Target, a glutathione peroxidase from the Telluria group: MNATTTPPPLPDRLSVDPKSPHHHLPVLQHDIGIKFNDKERLDVEEYCISEGWIKVAAGKSLDRKGRPMLIKLSGKVEAYYK

Starting minibinder, 73 residues: SKSKLDKEELEKIADIVDVMEENDSENFIEDLREQLKEFLEDIDDEIVELVLKYVKEGFSAESIYKALEKLFG

Computed backbone of the complex, before any changes:
């Protein structure tokens, strides 16, 4: 079976943060496209389709722990493999 | 700092406002208030409400940065 041509179903929620319970390497090893309100975004750190939000870094600002300041944007979310 | 807002705080406010322009929520202003308070721990409520007022009036994140810098910087 050639798994490289048939990636797993995209989850409802996905995070690029390795410490997140929503981090899924079998999915993340593929190129994933995200549309937010029908516009493609390249800067999505986490999404949730059912709840309708994405998290993106706000500029170069950092949170209290020195990590990127992630802002939740509510809207229509679509994910797909490229 | 002796001012109410240092440069790091000004940059955070502008970054939050800029990104939040794409938030598609019926409660946009309340969502923005919550994000400002989340990331600017001890921000004065007067400053938060002024930012919200400027956003409602259609000012850009850059214009808001400059206005706040003059008032509180």
């Amino acid at each position: 079976m050639n798994a490289t041509t048939t990636p797993p179903p995209l989850p409802d929620r996905l995070s690029v943060d390795p410490k997140s319970p929503h981090h899924h390497l079998p999915v993340l090893q593929h190129d994933i496209g995200i549309k937010f309100n029908d516009k493609e975004r390249l800067d999505v750190e986490e999404y949730c389709i059912s709840e309708g939000w994405i998290k993106v870094a706000a500029g170069k600002s950092l949170d209290r722990k020195g990590r990127p300041m992630l802002i939740k944007l509510s809207g229509k979310v679509e994910a797909y493999y490229k | 700092s002796k001012s109410k807002l240092d440069k790091e705080e000004l940059e955070k406010i502008a970054d939050i406002v800029d990104v939040m322009e794409e938030n598609d929520s019926e409660n946009f202003i309340e969502d923005l208030r919550e994000q400002l308070k989340e990331f600017l721990e001890d921000i004065d409520d007067e400053i938060v409400e002024l930012v919200l007022k400027y956003v409602k009036e259609g000012f850009s994140a850059e214009s808001i940065y400059k206005a706040l810098e003059k008032l509180f910087g």

The site centred on a target strand running from Leu70 to Ser74, with Met69 just before it and a loop carrying Ala58, Ser61 and Arg64 nearby. On the binder's first helix, Lys12, Ile16, Val19 and Met20 covered the hydrophobic patch formed by target Ala58, Met69, Ile71 and Leu73, while Asp15 hydrogen bonded to target Ser61. The binder loop that followed reached target Ser74, and Gln35 and Phe39 on the second helix rested against target Ile71.

All structures and outcomes here came from computational prediction, and none was confirmed by experiment. Each mutant was built on the current lead, meaning the best binder so far, and its mutations were kept only if it took over.

For D15F with E38Q, the predicted verdict was strongly destabilizing for binding. Binder Asp15 had bonded to target Ser61, and the backbone of Glu38 to target Arg64. The mutant could not be placed reliably on the target. A bulky ring in place of a hydrogen bond acceptor was a plausible cause, though the two mutations were not separated.

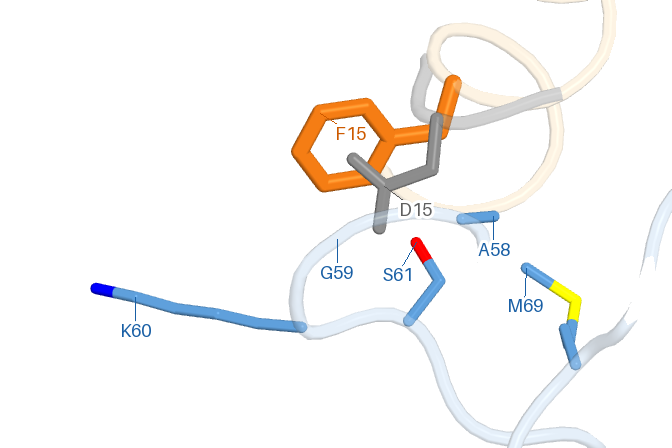
D15F is shown beside target Ala58, Ser61 and Met69, with the old side chain gray, the new one orange and target residues blue. These views use one predicted model apiece and draw its polar contacts as dashes; a bond that most other predictions lack is treated as absent in the text.

With V19I and E22Q, predicted binding was about on par with the current lead. Binder Ile19 kept target Ala58 and Ile71 but traded Leu73 for Val56, and Gln22 gave up the salt bridge to target Arg41. That bridge seemed dispensable, although new contacts elsewhere may have compensated.

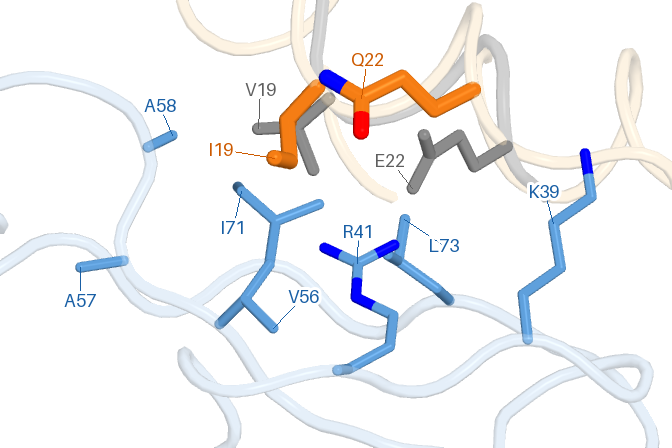
V19I and E22Q are shown with target Arg41, Val56, Ala58, Ile71 and Leu73.

In the presence of K4H and Q35N, modelled binding appeared greatly enhanced, and this mutant became the current lead. Binder position 4 had no lasting target contact either way. Asn35, a methylene shorter than glutamine, still lay against target Ile71 and added a hydrogen bond to the backbone of target Lys72. An amide pairs well with exposed strand backbone, so Q35N was the likelier contributor, though it was never tested alone.

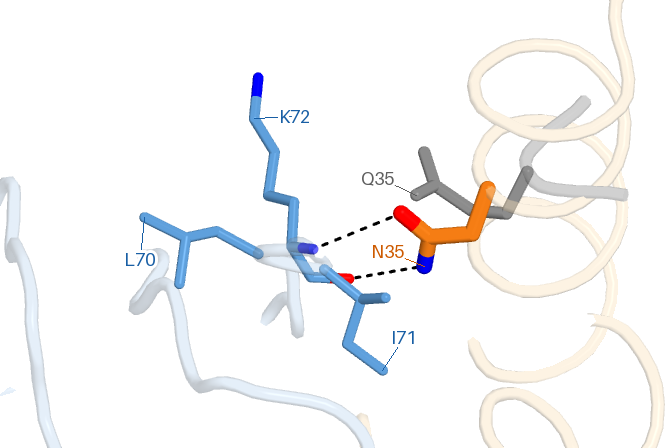
Q35N is shown next to target Leu70, Ile71 and Lys72.

Next, D15S, S25H, D31V and F39Y were examined together, and computed binding was diminished. Binder Ser15 lost the aspartate's hydrogen bonds to target Ser61, while His25 and Val31 made none of the bonds their predecessors had made to target Ser74. Binder Tyr39 gained one to the backbone of target Leu70, but the new contacts apparently could not repay the polar losses.

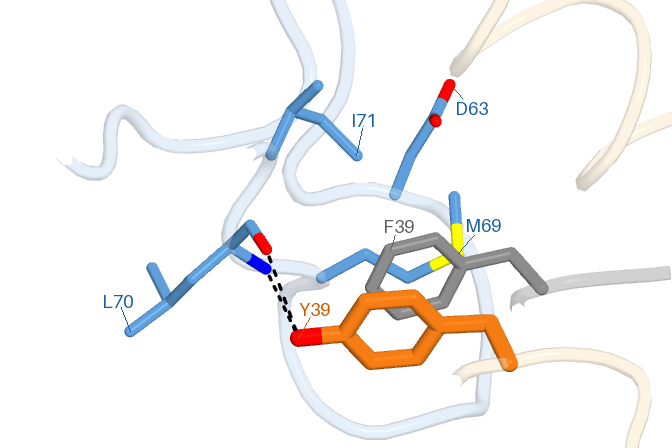
F39Y is shown with target Asp63, Met69, Leu70 and Ile71.

The mutant carrying E26V and F39I lost predicted affinity. Binder Val26 preserved the main-chain hydrogen bond to target Ser74, which needs no particular side chain. Binder Phe39 had spanned target Asp63, Met69, Leu70 and Ile71, whereas Ile39 reached only Met69. Binder Asp15 also lost part of its hold on target Ala58 and Ser61, which may have contributed.

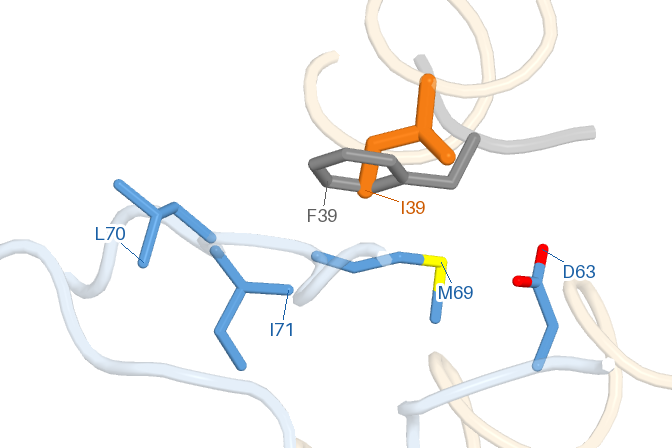
F39I is shown against target Asp63, Met69, Leu70 and Ile71.

K12M with E49D left the binder's expected affinity level with the current lead. Binder Met12 leaned on target Met69 as lysine had, suggesting that either aliphatic chain would serve. Position 49, on the binder's third helix, stayed out of the interface.

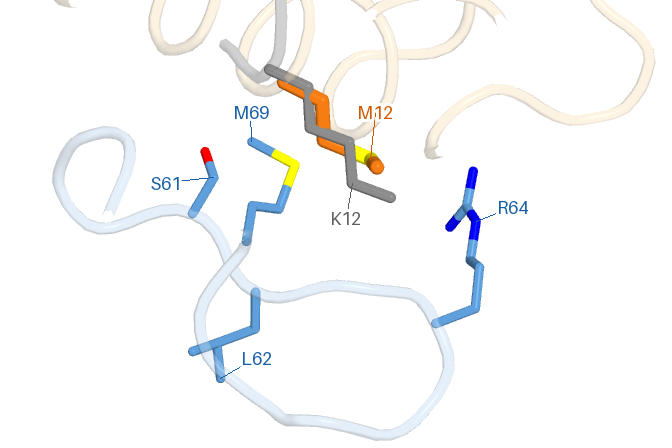
K12M is shown near target Ser61, Leu62, Arg64 and Met69.

With N23A and F39I present, modelled binding appeared sharply diminished. Binder Ala23 stayed on target Leu73 but could not keep the asparagine's hydrogen bond to target Arg41, and Ile39 again touched only target Met69. The contacts did not reveal how the cost was shared.

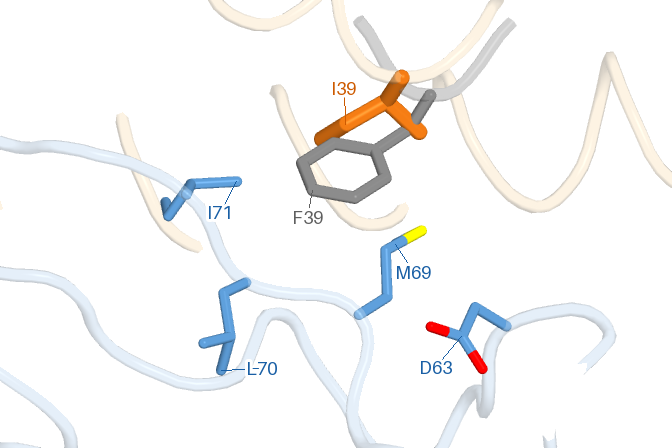
F39I is shown alongside target Asp63 and Met69 through Ile71.

When N27V and N35H were examined, predicted binding fell. Binder His35 retained both the contact with target Ile71 and the bond to the Lys72 backbone, while Val27 lost only a glancing touch on target Ser74. The harm may have been indirect, since binder Asp15 and Glu26 lost their bonds to the target backbone at Ser61 and Ser74, respectively.

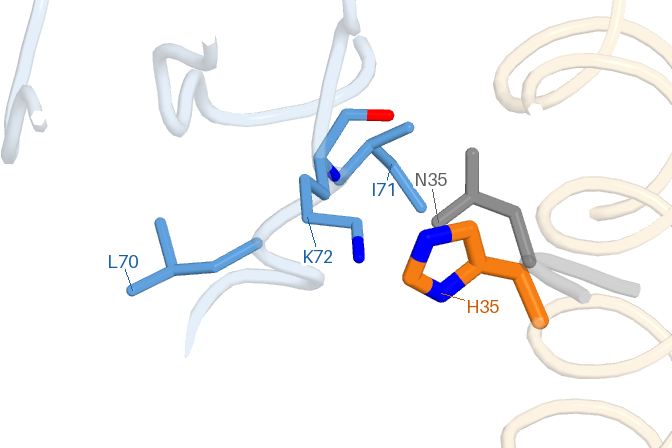
N35H is shown beside target Leu70, Ile71 and Lys72.

The E11I and F39I mutant lost a great deal of computed affinity. Binder position 11 only grazed target Ser61 before and after, and Ile39 was once more confined to target Met69. Having fared badly with three different partners, isoleucine looked poorly suited to position 39, perhaps because of its branched shape within a helix.

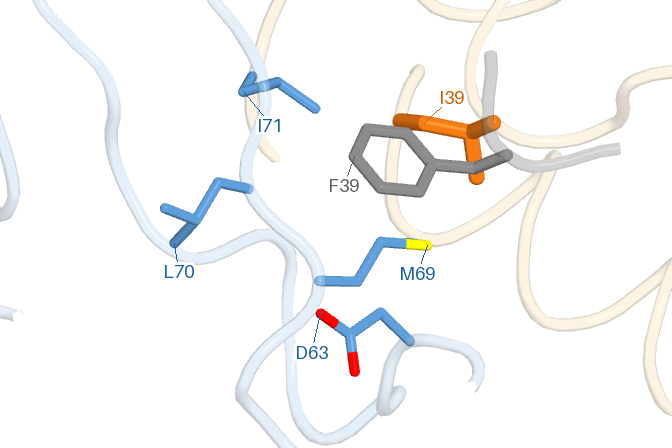
F39I is shown amid target Asp63, Met69, Leu70 and Ile71.

For V19P with E41Y, the prediction was destabilizing for binding. Binder Pro19 kept target Ile71 but lost Ala58, and Tyr41 replaced a salt bridge to target Arg64 with simple packing. Proline tends to distort helices, which might explain why binder Asn23 and Asp24, just downstream, also lost contacts.

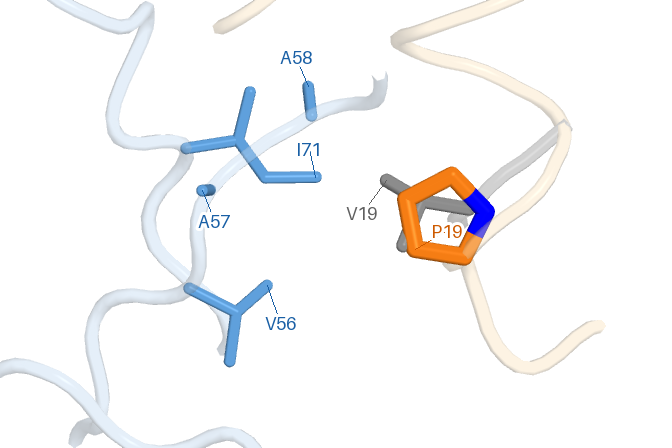
V19P is shown with target Val56, Ala57, Ala58 and Ile71.

E11Q, I16M, D31Q and F39W gave a binder predicted to be far looser than the current lead. No trustworthy bound arrangement emerged, so the new contacts were unknown. The mutant had enlarged binder residues 16 and 39, both against target Met69, and removed the aspartate bonded to target Ser74. Either crowding or lost hydrogen bonds could have been responsible.

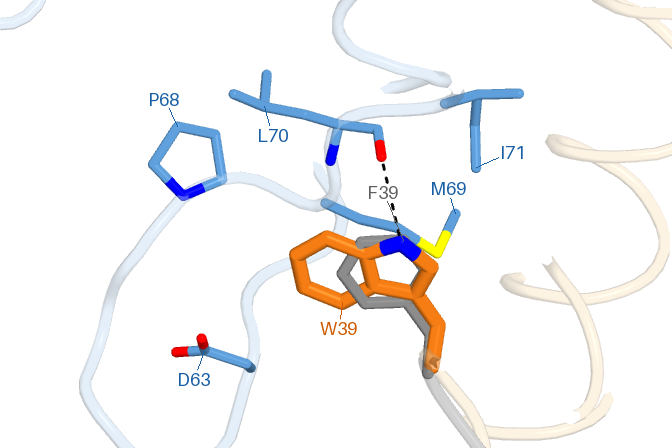
F39W is shown near target Asp63, Pro68, Met69, Leu70 and Ile71.

In the presence of E11D and N27Y, modelled binding appeared essentially unaffected. Binder Asp11 still only brushed target Ser61, and Tyr27 settled against target Ser74. That gain may have been offset, as binder Asn23 let go of target Arg41 and Leu73, and binder Glu26 lost its main-chain bond.

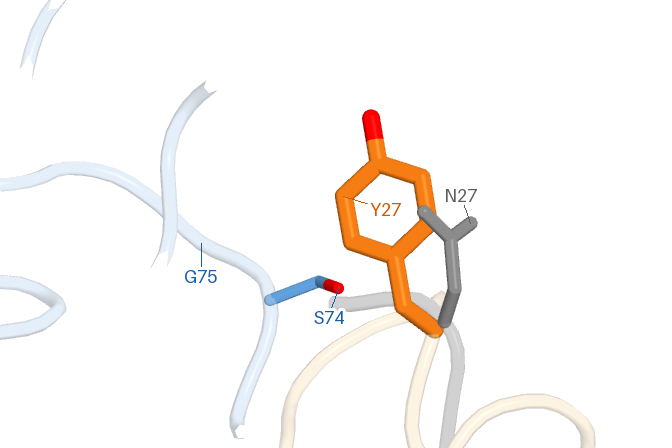
N27Y is shown beside target Ser74 and Gly75.

D15N, S25N, E26K and F39M were examined as a set, and computed binding was greatly diminished. Binder Asn15 bonded to the backbone of target Ala58 instead of Ser61, hinting that a neutral amide could not stand in for the carboxylate. Binder Asn25 lost the bond to target Ser74, though Lys26 kept its own through the backbone. Binder Met39 covered just target Met69 and Leu70.

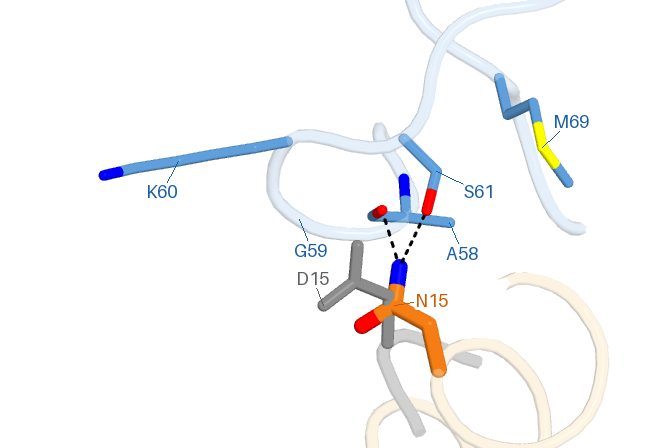
D15N is shown with target Ala58 through Ser61 and Met69.

The N23A and Y54W mutant gained predicted affinity and became the current lead. Binder Ala23 again kept target Leu73 without the bond to Arg41, and Trp54, on the binder's third helix, made no persistent target contact. The backbone of binder Glu38 picked up a bond to target Arg64, but the contacts offered no clear explanation. The result did suggest that N23A alone had not caused the earlier drop with F39I.

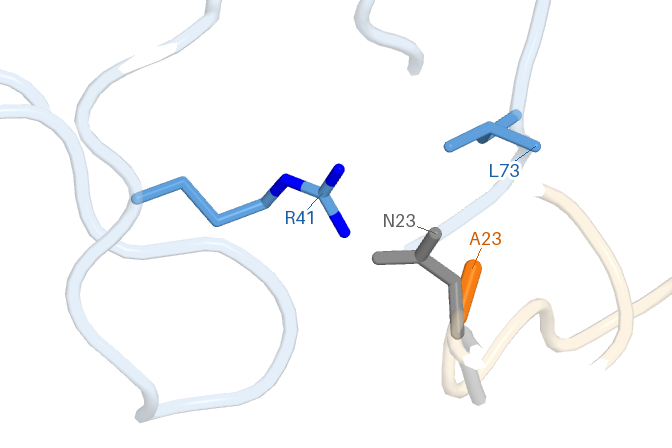
N23A is shown with target Arg41 and Leu73.

For E11D, N27H, F39N and L52V, the computed verdict was stabilizing for binding, and all four passed into the current lead. Binder His27 rested on target Ser74, and binder Glu34 gained a salt bridge to target Lys72. Asp11 remained marginal and Val52 lay outside the interface. Binder Asn39 touched only target Met69, just as isoleucine had, so the smaller footprint could not by itself explain the F39I results. No single mutation could be credited.

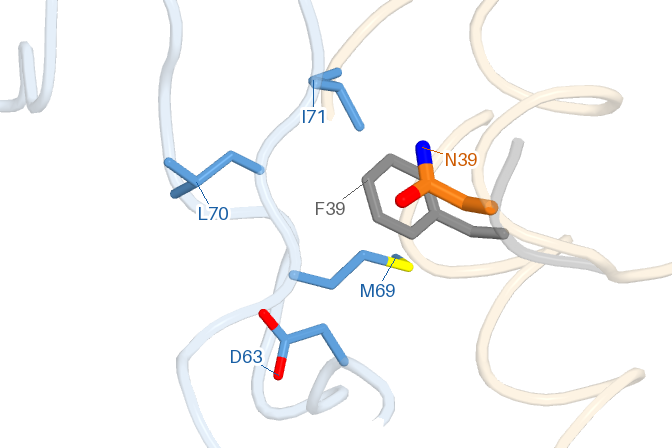
F39N is shown beside target Asp63, Met69, Leu70 and Ile71.

With A23K and D31S, the binder was expected to be much looser than the current lead. Binder Lys23 left target Leu73, and Ser31 only skimmed target Lys72 and Ser74, where aspartate had bonded to both the side chain and backbone of Ser74. Binder residues 24 to 26 all lost their hydrogen bonds to the target, suggesting that the whole loop had been unseated.

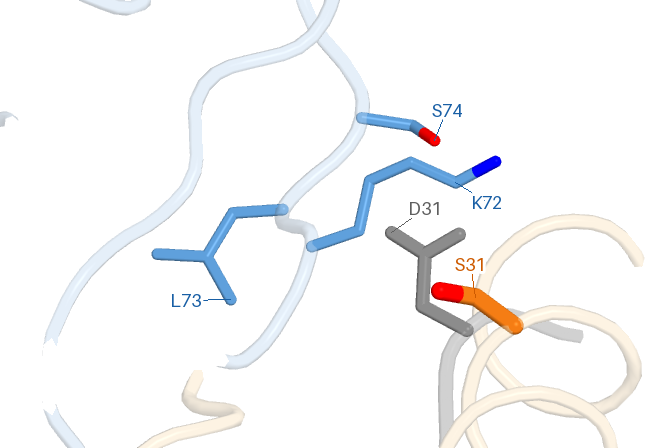
D31S is shown with target Lys72, Leu73 and Ser74.

In the presence of E26Y and D31P, modelled binding appeared severely diminished. Binder Tyr26 lost the main-chain pairing with target Ser74, and Pro31 had no polar side chain to replace the aspartate's bonds. Binder Asp24 and Ser25 lost their bonds too, consistent with Asp31 helping to hold the loop against the target.

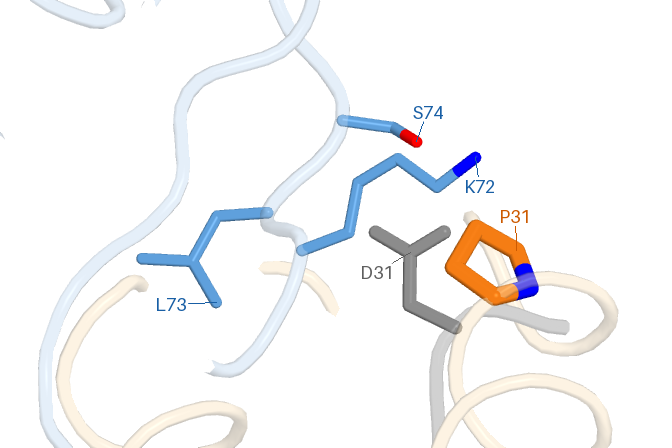
D31P is shown next to target Lys72, Leu73 and Ser74.

When I16L and N35I were examined, predicted binding dropped steeply, and no dependable placement on the target was found. Binder Ile16 had sat on target Met69, and Asn35 had bonded to the backbone of target Lys72. An isoleucine side chain cannot make that bond, which made N35I a reasonable suspect without clearing I16L.

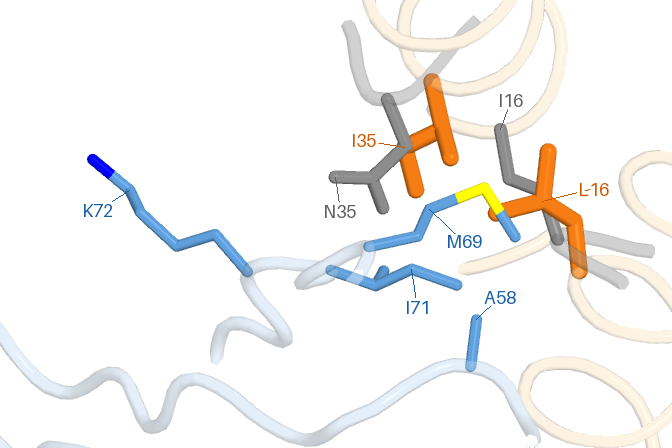
I16L and N35I are shown with target Ala58, Met69, Ile71 and Lys72.

The D31N and N35R mutant lost computed affinity. Binder Asn31 hardly reached target Ser74, and Arg35 lay along target Ile71 and Lys72 without the backbone bond. The bonds from binder Ser25 and Glu26 and the Glu34 salt bridge also disappeared. Extra packing on target Ile71 apparently did not make up for them.

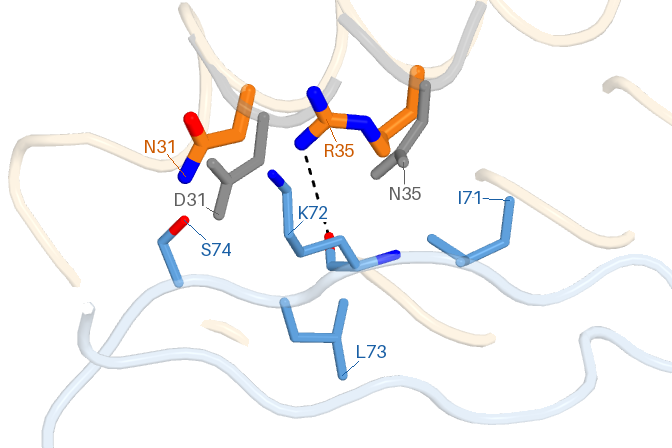
N35R and D31N are shown along target Ile71 through Ser74.

The best design overall therefore carried K4H, E11D, N23A, N27H, Q35N, F39N, L52V and Y54W. It was predicted to bind far better than the start, with a confidently modelled interface.

Final sequence: SKSHLDKEELDKIADIVDVMEEADSEHFIEDLRENLKENLEDIDDEIVELVVKWVKEGFSAESIYKALEKLFG

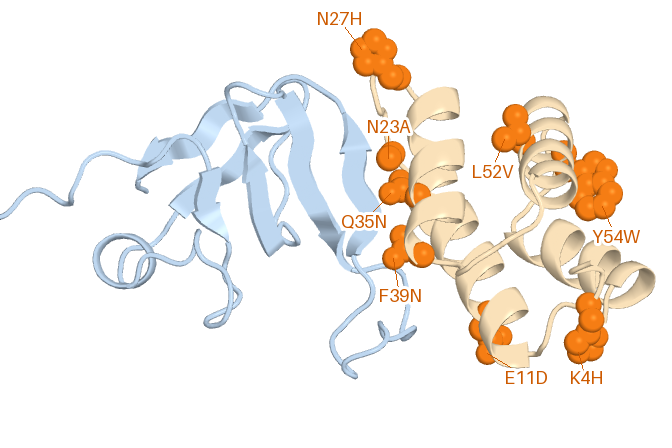
The whole final complex is shown with the target pale blue, the binder pale orange and the side chains that differ from the start as orange spheres.

The predictions favored a hydrophobic centre flanked by short polar side chains. Binder Lys12, Ile16, Val19, Met20 and Ala23 covered target Ala58, Met69, Ile71 and Leu73, with methionine tolerated at 12 and isoleucine at 19. Around them, the preferred binder residues were Asp15 for target Ser61, Asp31 for target Ser74, and Asn35 for the backbone of target Lys72. Binder Ser25 and the main chain at 26 added bonds to target Ser74, and binder Glu34 paired with target Lys72.

The predictions disfavored every mutant that replaced binder Asp15, Asp31 or Asn35, even conservatively, although each also carried other mutations. The same went for proline in the interface helices. At binder position 39, phenylalanine and asparagine both appeared in leads, while isoleucine, methionine, tyrosine and tryptophan appeared only in mutants with weaker predicted binding. Above all, the predictions favored preserving the hydrogen bonds at binder positions 15, 31 and 35 over trading them for more hydrophobic bulk.